Scientist: This minibinder lays two helices across a short helix and its flanking loops on the surface of a PDZ domain-containing protein from Ovalentaria.

The target sequence is: MERRGRAGLQPAGAGEGGGWVLVEARLQGGAPWGFTVQGGLEHGQPLIISKVEEGGKADSVERPLLAGDEIIIINGVELSGYRQEAIALIKGSFKTLQLTVRRFLSTYFSCHLVKSGENSSFL

The starting binder is: MRREIEYYRRRYLRIARLIEDYIRDYRATRDGREREEYFNAIQDHYSVLVLKYAEYIRALLRQ

Predicted starting complex, target first:
């Protein structure tokens, strides 16, 4: 659920930098989906969307994905957090791809999480 | 606690169901390109199934 536009409205249990929401995105038409992922439990890091291609499928849905989103569910499968797991599930989704991501309401926090520029995977 | 074990059980069964769905779809299509894509999807999901099943086994062994 996403809440926007009014001051002071945040989810309960929000951490440093404000709260977060869950966003569900449903992409159609097969790869390429138009986003890059970075991080993952292989490196002790959350699995984060690092880039969303302008005009791509991930950018063109009613609720677009954004850089900084943490991927937590793919096609109803809760991730263990490994990037290789996420890539396998996404590559196997050749007609539709449903993602649930955690989005922090502060862009500042997202920028600090994704600074290193480690290995990225275009999907 | 059996809630933890059931949590891990549901996770691997979800992958198994996706694989079964892809197998059904593979059998239903005659388009060679789609069959190849379904076959690749099955193989990709199999690697995830192995991971999830191992997590489930570890949960069983922790009790």
């Amino acid at each position: 659920m996403e809440r926007r536009g009014r001051a002071g409205l945040q989810p309960a249990g929000a951490g440093e930098g404000g709260g977060w929401v869950l966003v569900e995105a449903r992409l159609q038409g097969g790869a390429p989906w138009g986003f890059t992922v970075q991080g993952g439990l292989e490196h002790g890091q959350p699995l984060i969307i690092s880039k969303v291609e302008e005009g791509g499928k991930a950018d063109s849905v009613e609720r677009p994905l954004l850089a900084g989103d943490e991927i937590i569910i793919i096609n109803g499968v809760e991730l263990s957090g490994y990037r290789q797991e996420a890539i396998a599930l996404i590559k196997g989704s050749f007609k539709t791809l449903q993602l649930t991501v955690r989005r922090f309401l502060s862009t500042y926090f997202s920028c600090h999480l994704v600074k290193s520029g480690e290995n990225s995977s275009f999907l | 606690m059996r809630r933890e074990i059931e949590y891990y059980r549901r996770r691997y069964l979800r992958i198994a169901r996706l694989i079964e769905d892809y197998i059904r779809d593979y059998r239903a299509t005659r388009d060679g390109r789609e069959r190849e894509e379904y076959f690749n999807a099955i193989q990709d999901h199999y690697s995830v199934l192995v991971l999830k099943y191992a997590e489930y086994i570890r949960a069983l062994l922790r009790q």

What touches what?

Colleague: The binder's first helix mainly follows the target loop from N75 to S80. Its second crosses the target helix around E85, A88, L89 and G92 and reaches F94 beyond. All structures and binding effects here are computed, not observed. Each variant is compared with the parent, the best design so far.

Scientist: Does the binder mutation R11E weaken or strengthen binding?

Colleague: It's predicted to weaken it. In the first helix, R11 forms a salt bridge with the target's E78 and hydrogen bonds to that residue's backbone and to S80. With glutamate, no reliable bound arrangement emerges, plausibly because like charges now face each other.

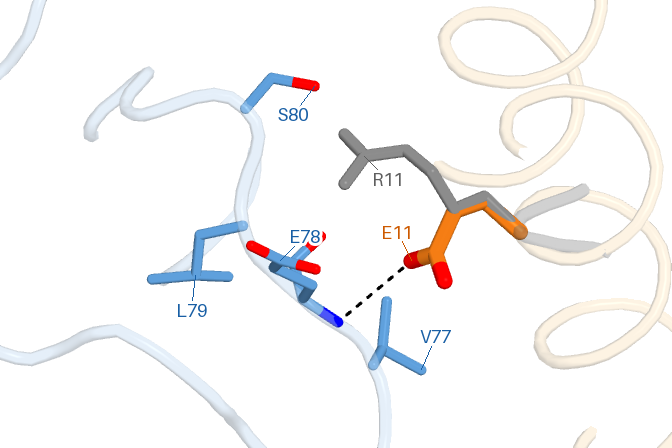
R11E is shown by target residues V77, E78, L79 and S80, with the old side chain gray, the new one orange and the target's residues blue. In every panel, a dashed line is a polar contact in that particular model; the description keeps to bonds found in a majority of the models.

Scientist: Hypothetically, would D44Q make this binder worse or better?

Colleague: Much better, by prediction, so it becomes the parent. In the second helix, D44 rests only against the target's A88, while the longer, neutral glutamine also reaches K91 and G92. Binder residues R11, R14 and N40 gain hydrogen bonds to the target backbone at L79, G76 and K91, though Y22 loses its bond to G92. The extra reach seems to help seat the whole binder.

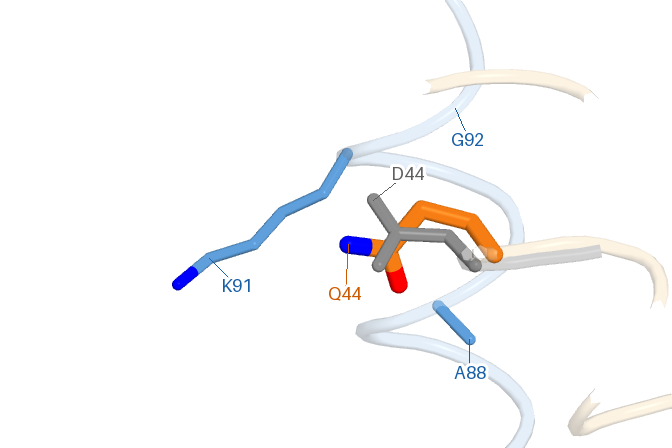
D44Q is shown with target residues A88, K91 and G92.

Scientist: How would you describe the impact of Y7W+E34D?

Colleague: Strongly negative, in the prediction. Binder position 7 goes from grazing the target's E78 to packing and hydrogen bonding with it, and position 34 trades a faint touch on K95 for contact with F94. But R11 loses its salt bridge and packing with E78 and its bond to L79. Tryptophan may crowd the arginine, though this pair alone can't establish that.

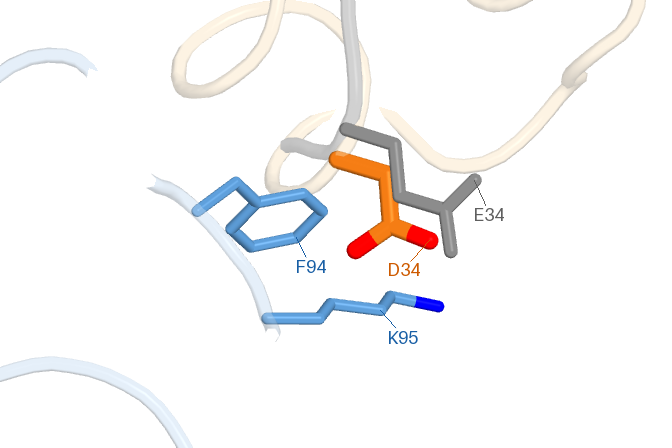
E34D is shown with target residues F94 and K95.

Scientist: Is E37Q expected to enhance or reduce affinity?

Colleague: It's expected to do neither. Both side chains lie against the target's F94 from the second helix. They have similar shapes, so that contact probably doesn't need the charge.

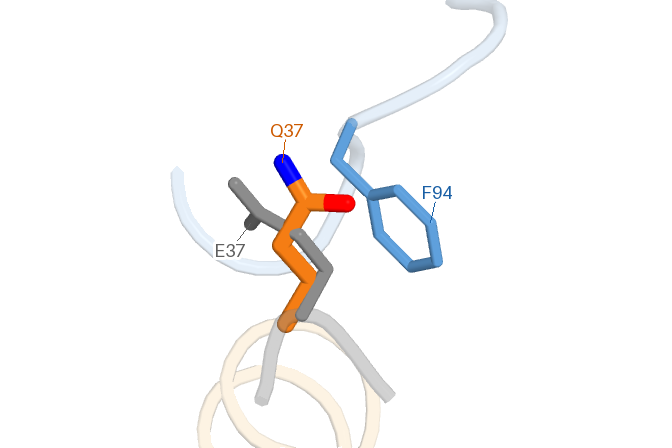
E37Q is shown with target residue F94.

Scientist: Does R11H compromise binding relative to the parent?

Colleague: Yes, it's predicted to. Histidine still packs and hydrogen bonds with the target's E78, but the salt bridge and the bonds to L79 and S80 go. The binder's L51 also shifts from Y82 to Q84. A shorter, mostly neutral side chain seems a poor substitute for arginine on this acidic loop.

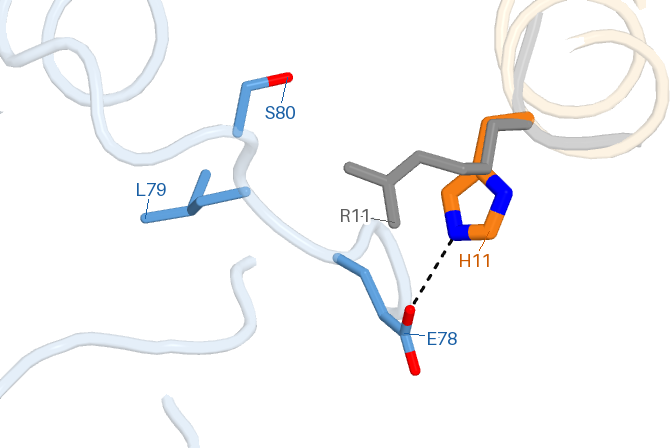
R11H is shown with target residues E78, L79 and S80.

Scientist: Does R11S+V48I strengthen or weaken binding?

Colleague: Predicted binding weakens sharply, and the binder has no dependable placement. Serine lacks the reach and charge R11 offers the target's E78, while isoleucine adds bulk where V48 meets E85 and L89. The other position 11 variants make serine a suspect, but isoleucine's share is unknown.

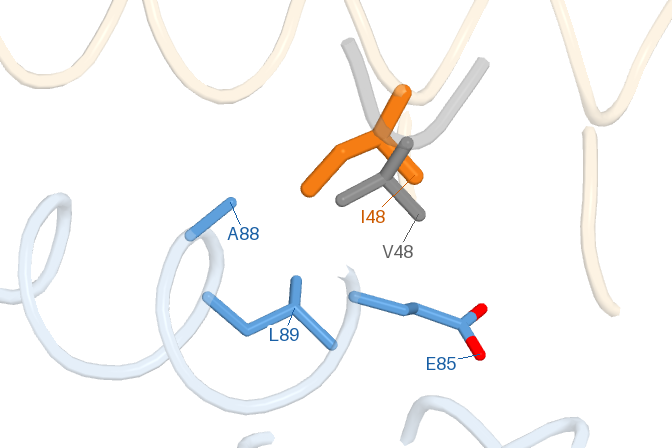
V48I is shown with target residues E85, A88 and L89.

Scientist: Would L18S+Y38F make the binder better or worse?

Colleague: Neither, as modelled. L18 only brushes the target's V77, and serine makes no lasting contact. Phenylalanine at binder position 38 stays against F94 but lacks tyrosine's hydrogen bond to K95. Elsewhere, the binder's H45 gains contact with L89 and R14 loses its bond to G76. The hydroxyl looks dispensable, at least in this combination.

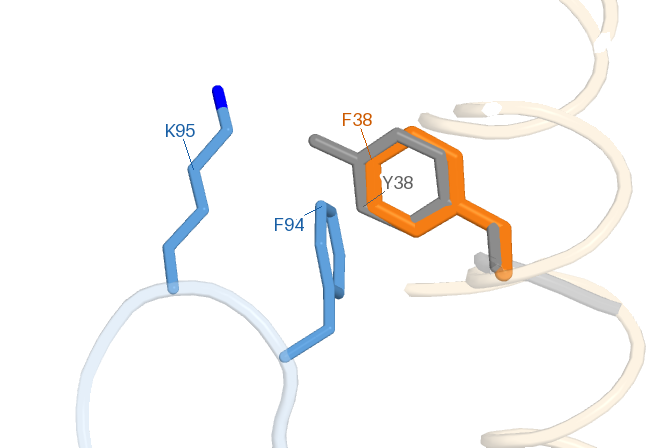
Y38F is shown with target residues F94 and K95.

Scientist: What is the impact of E37Q+E55Q?

Colleague: Negative, the prediction says. Binder position 37 still meets the target's F94, and position 55, late in the second helix, still hydrogen bonds to S80, while L51 loses contact with Y82. Since E37Q alone changes little, E55Q or the combination is probably responsible, though the contacts offer no clear reason.

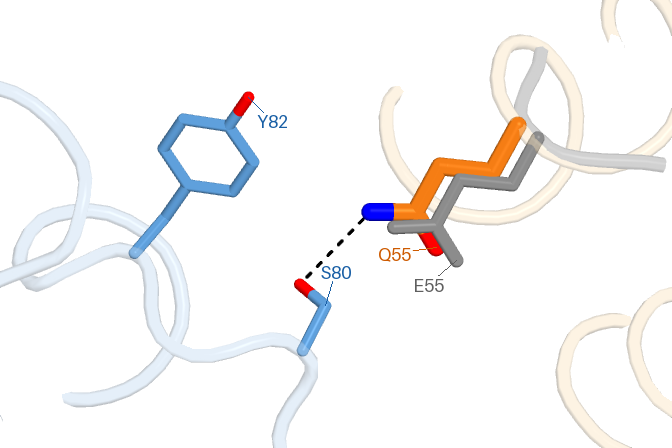
E55Q is shown with target residues S80 and Y82.

Scientist: Should we expect Y22E to raise or lower affinity?

Colleague: We should expect about the same affinity. In this parent, Y22 in the first helix only skims the target's G92, as does glutamate. The binder's I15 loses contact with V77, while H45 gains contact with L89. Position 22 appears peripheral.

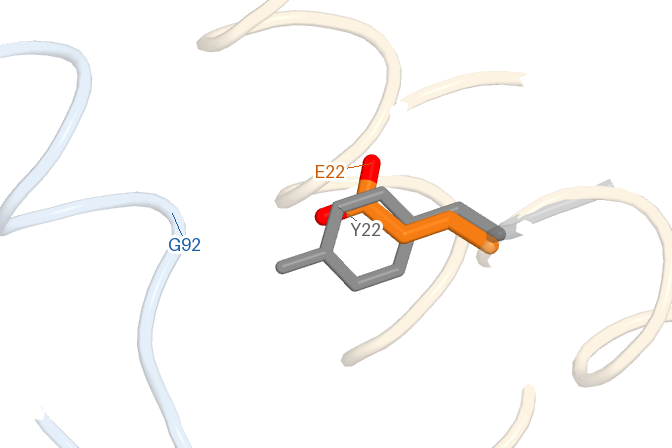
Y22E is shown with target residue G92.

Scientist: Does E34N compromise binding?

Colleague: No, it's predicted to match the parent. The binder's E34 hardly reaches the target's K95, and asparagine hardly reaches F94, so there seems little to lose.

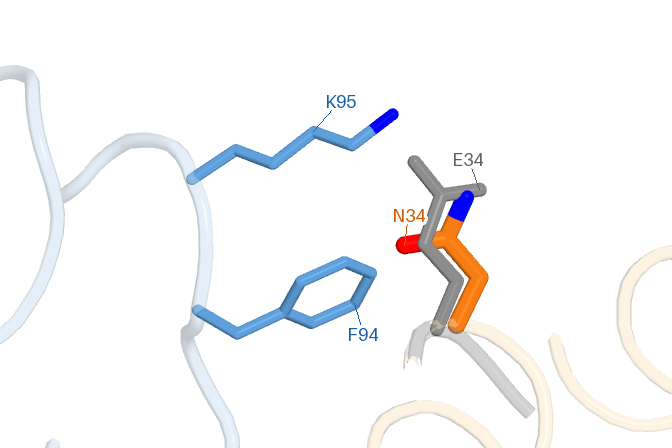
E34N is shown with target residues F94 and K95.

Scientist: Does R14K+L51H weaken or strengthen binding?

Colleague: It weakens the computed binding. The binder's R14 hydrogen bonds to the target's G76 backbone, whereas lysine merely rests there. L51 packs against Y82 and E85, while the more polar histidine keeps only Y82. Either loss could matter, and this variant doesn't separate them.

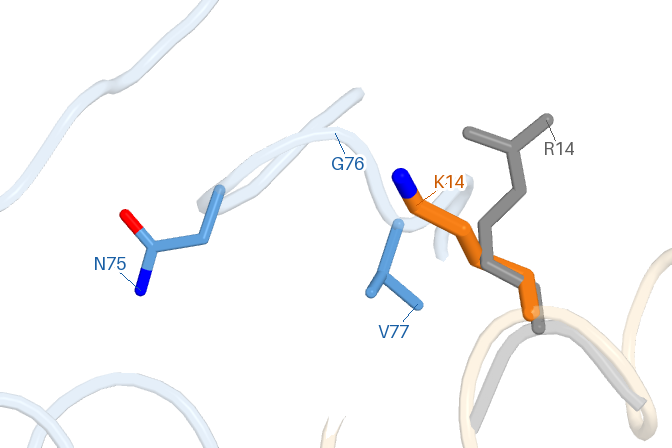
R14K is shown with target residues N75, G76 and V77.

Scientist: Hypothetically, would I15A+E37K be worse or better?

Colleague: Worse, by prediction. I15 makes a hydrophobic contact with the target's V77 that little alanine nearly gives up, while lysine at binder position 37 stays against F94. The binder's L18 moves onto N75 and V77, and H45 onto L89, but N40 loses its bond to K91 and Q44 leaves A88. The binder seems to resettle, and either mutation could be the cause.

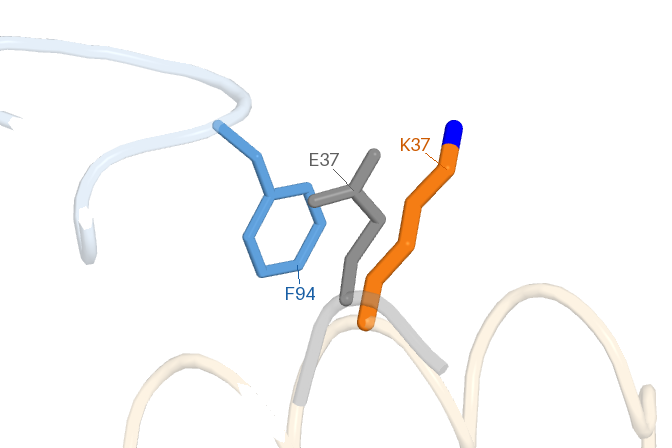
E37K is shown with target residue F94.

Scientist: How would you describe the impact of E34D alone?

Colleague: Negligible, most likely. Aspartate forms a salt bridge with the target's K95, which glutamate scarcely touches, yet predicted binding holds steady. An exposed charge pair at the rim may gain little over contact with water. This also points to Y7W, alone or in combination, as the problem in Y7W+E34D.

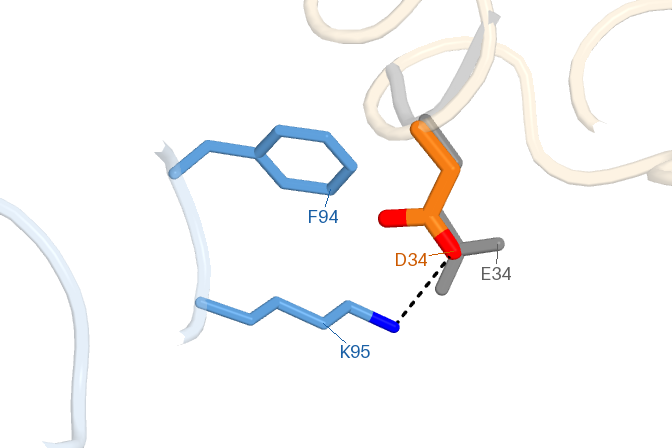
E34D is shown with target residues F94 and K95.

Scientist: Is Q44L expected to enhance or reduce affinity?

Colleague: It's expected to reduce it. Leucine covers the same target residues, A88, K91 and G92, and the binder's Y22 regains its bond to G92. However, R14 and N40 lose their backbone hydrogen bonds to G76 and K91. Covering the patch is apparently not enough, and glutamine's shape or polar tip may support the surrounding bonds.

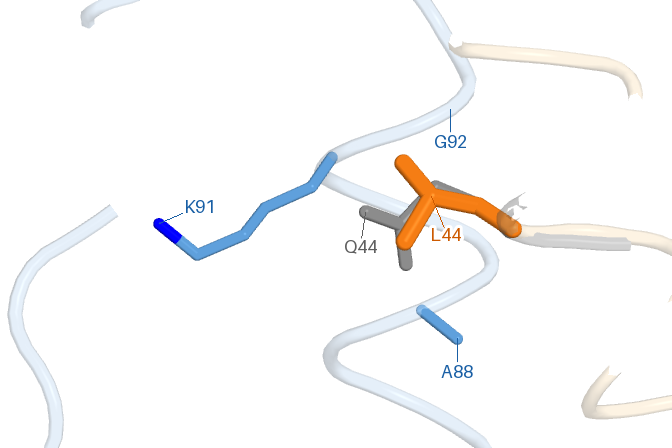
Q44L is shown with target residues A88, K91 and G92.

Scientist: Does E34V+E55N compromise binding relative to the parent?

Colleague: Yes, severely, in the prediction. Valine gives up position 34's faint contact with the target's K95, and the shorter asparagine at binder position 55 loses the hydrogen bond to S80, barely reaching it. Position 34 tolerates other changes, which casts suspicion on E55N, but valine also suits helices poorly and could contribute.

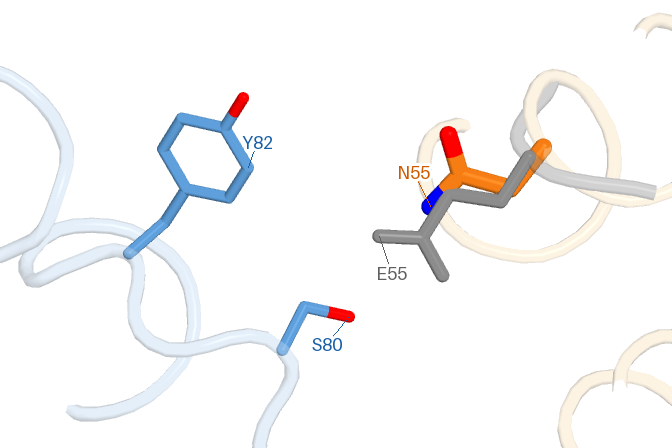
E55N is shown with target residues S80 and Y82.

Scientist: Does Y7R+R11H strengthen or weaken binding?

Colleague: It's predicted to weaken it. Arginine at binder position 7 forms a salt bridge with the target's E78, which tyrosine only grazes. H11 keeps a hydrogen bond to E78 but none of R11's wider network, and L51 loses Y82. Supplying the charge one helical turn away doesn't appear to replace R11.

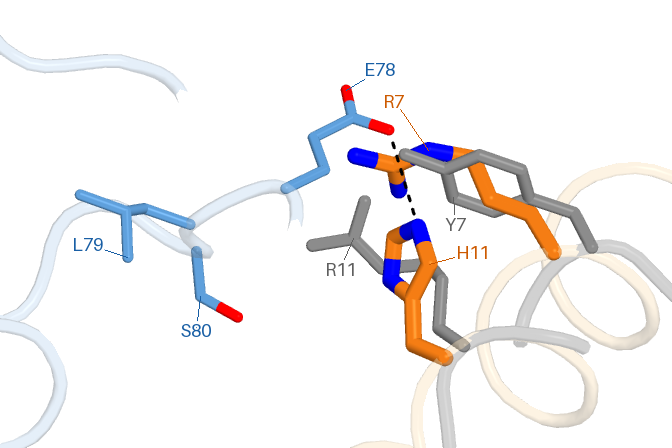
Y7R+R11H is shown with target residues E78, L79 and S80.

Scientist: Would A41L+Q44Y make the binder worse or better?

Colleague: Far worse, as modelled, with no trustworthy bound structure. The binder's A41 and Q44 both sit against the target's G92. Glycine lets helices approach closely, so larger side chains may prop them apart, though neither mutation can be singled out.

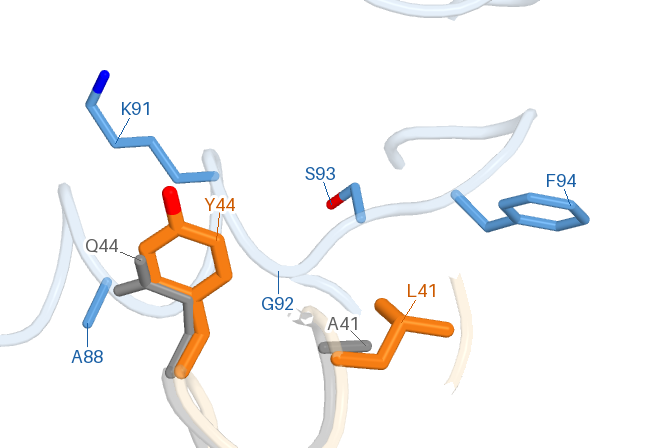
A41L+Q44Y is shown with target residues A88, K91, G92, S93 and F94.

Scientist: What is the impact of S47K+E55L?

Colleague: Positive, by prediction, and it becomes the parent. S47 in the second helix hardly meets the target's A88, whereas the long lysine packs against it. L55 gives up the hydrogen bond to S80 and only brushes S80 and Y82. The binder's R11 loses its bonds to L79 and S80 but keeps its salt bridge, and A41 leaves G92.

Lysine's packing may help, as may a more positive binder near the target's E78 and E85, or leucine's liking for helices. Neither mutation is isolated. The bond from position 55 to S80 is evidently optional here, so its loss alone is unlikely to explain E34V+E55N.

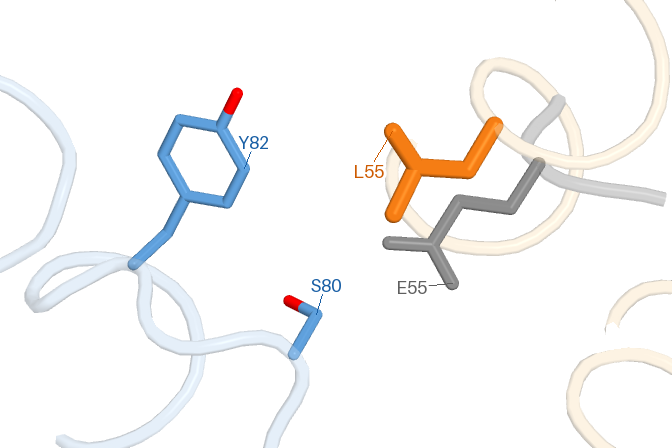
E55L is shown with target residues S80 and Y82.

Scientist: Is L18R expected to raise or lower affinity?

Colleague: It's expected to do neither. Arginine replaces a glancing contact with the target's V77 with a hydrogen bond to the N75 backbone. That bond may only offset the cost of fixing a flexible side chain in place. The parent stays.

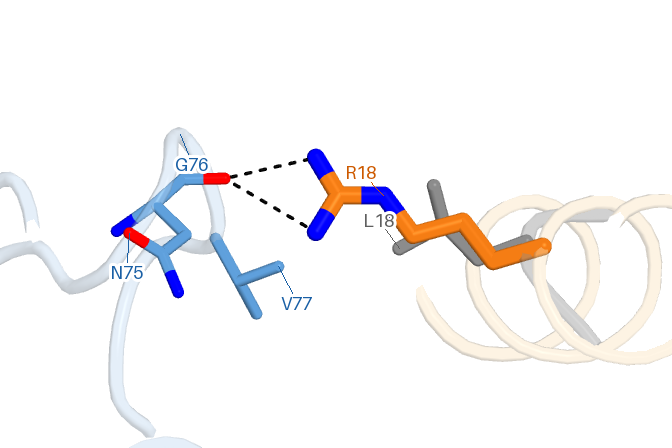
L18R is shown with target residues N75, G76 and V77.

Scientist: Which design comes out best overall?

Colleague: The one carrying D44Q+S47K+E55L. It's predicted to bind far better than the start, with a confidently modelled interface.

Its sequence is: MRREIEYYRRRYLRIARLIEDYIRDYRATRDGREREEYFNAIQQHYKVLVLKYALYIRALLRQ

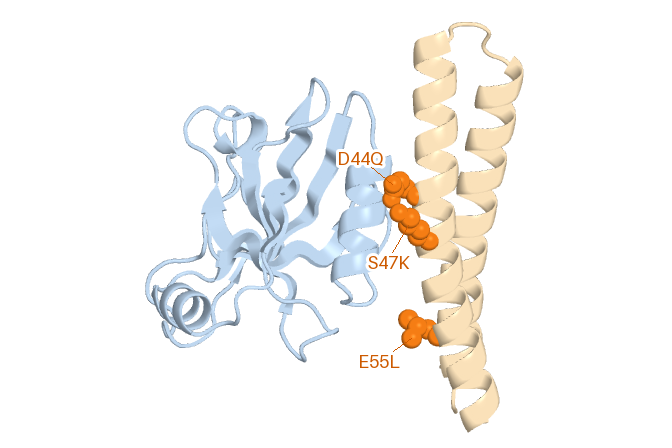
The final complex is shown with the target pale blue, the binder pale orange and the side chains that differ from the start as orange spheres.

Scientist: So what does this target want from a binder?

Colleague: Along the target loop, the predictions favor arginine at binder position 11, paired with E78. The best design also keeps R14 on the G76 backbone, hydrophobic I15 on V77, and K52 linking the E78 backbone with E85.

On the target helix, they favor glutamine at binder position 44 over aspartate or leucine, spanning A88, K91 and G92, with N40 bonding to the K91 backbone and H45 against G92. Aliphatic V48 and L51 cover E85, L89 and Y82, while E37 and aromatic Y38 meet F94. K47 and L55 are favored as a pair. Binder positions 18, 22 and 34 look more forgiving, and new polar bonds at 18 or 34 bring no clear predicted gain.

The predictions argue against shortening or reversing the charge of R11. With less certainty, since these changes come in pairs, they also argue against tryptophan at 7, glutamine or asparagine at 55, and added bulk at 41 and 44 facing the target's G92.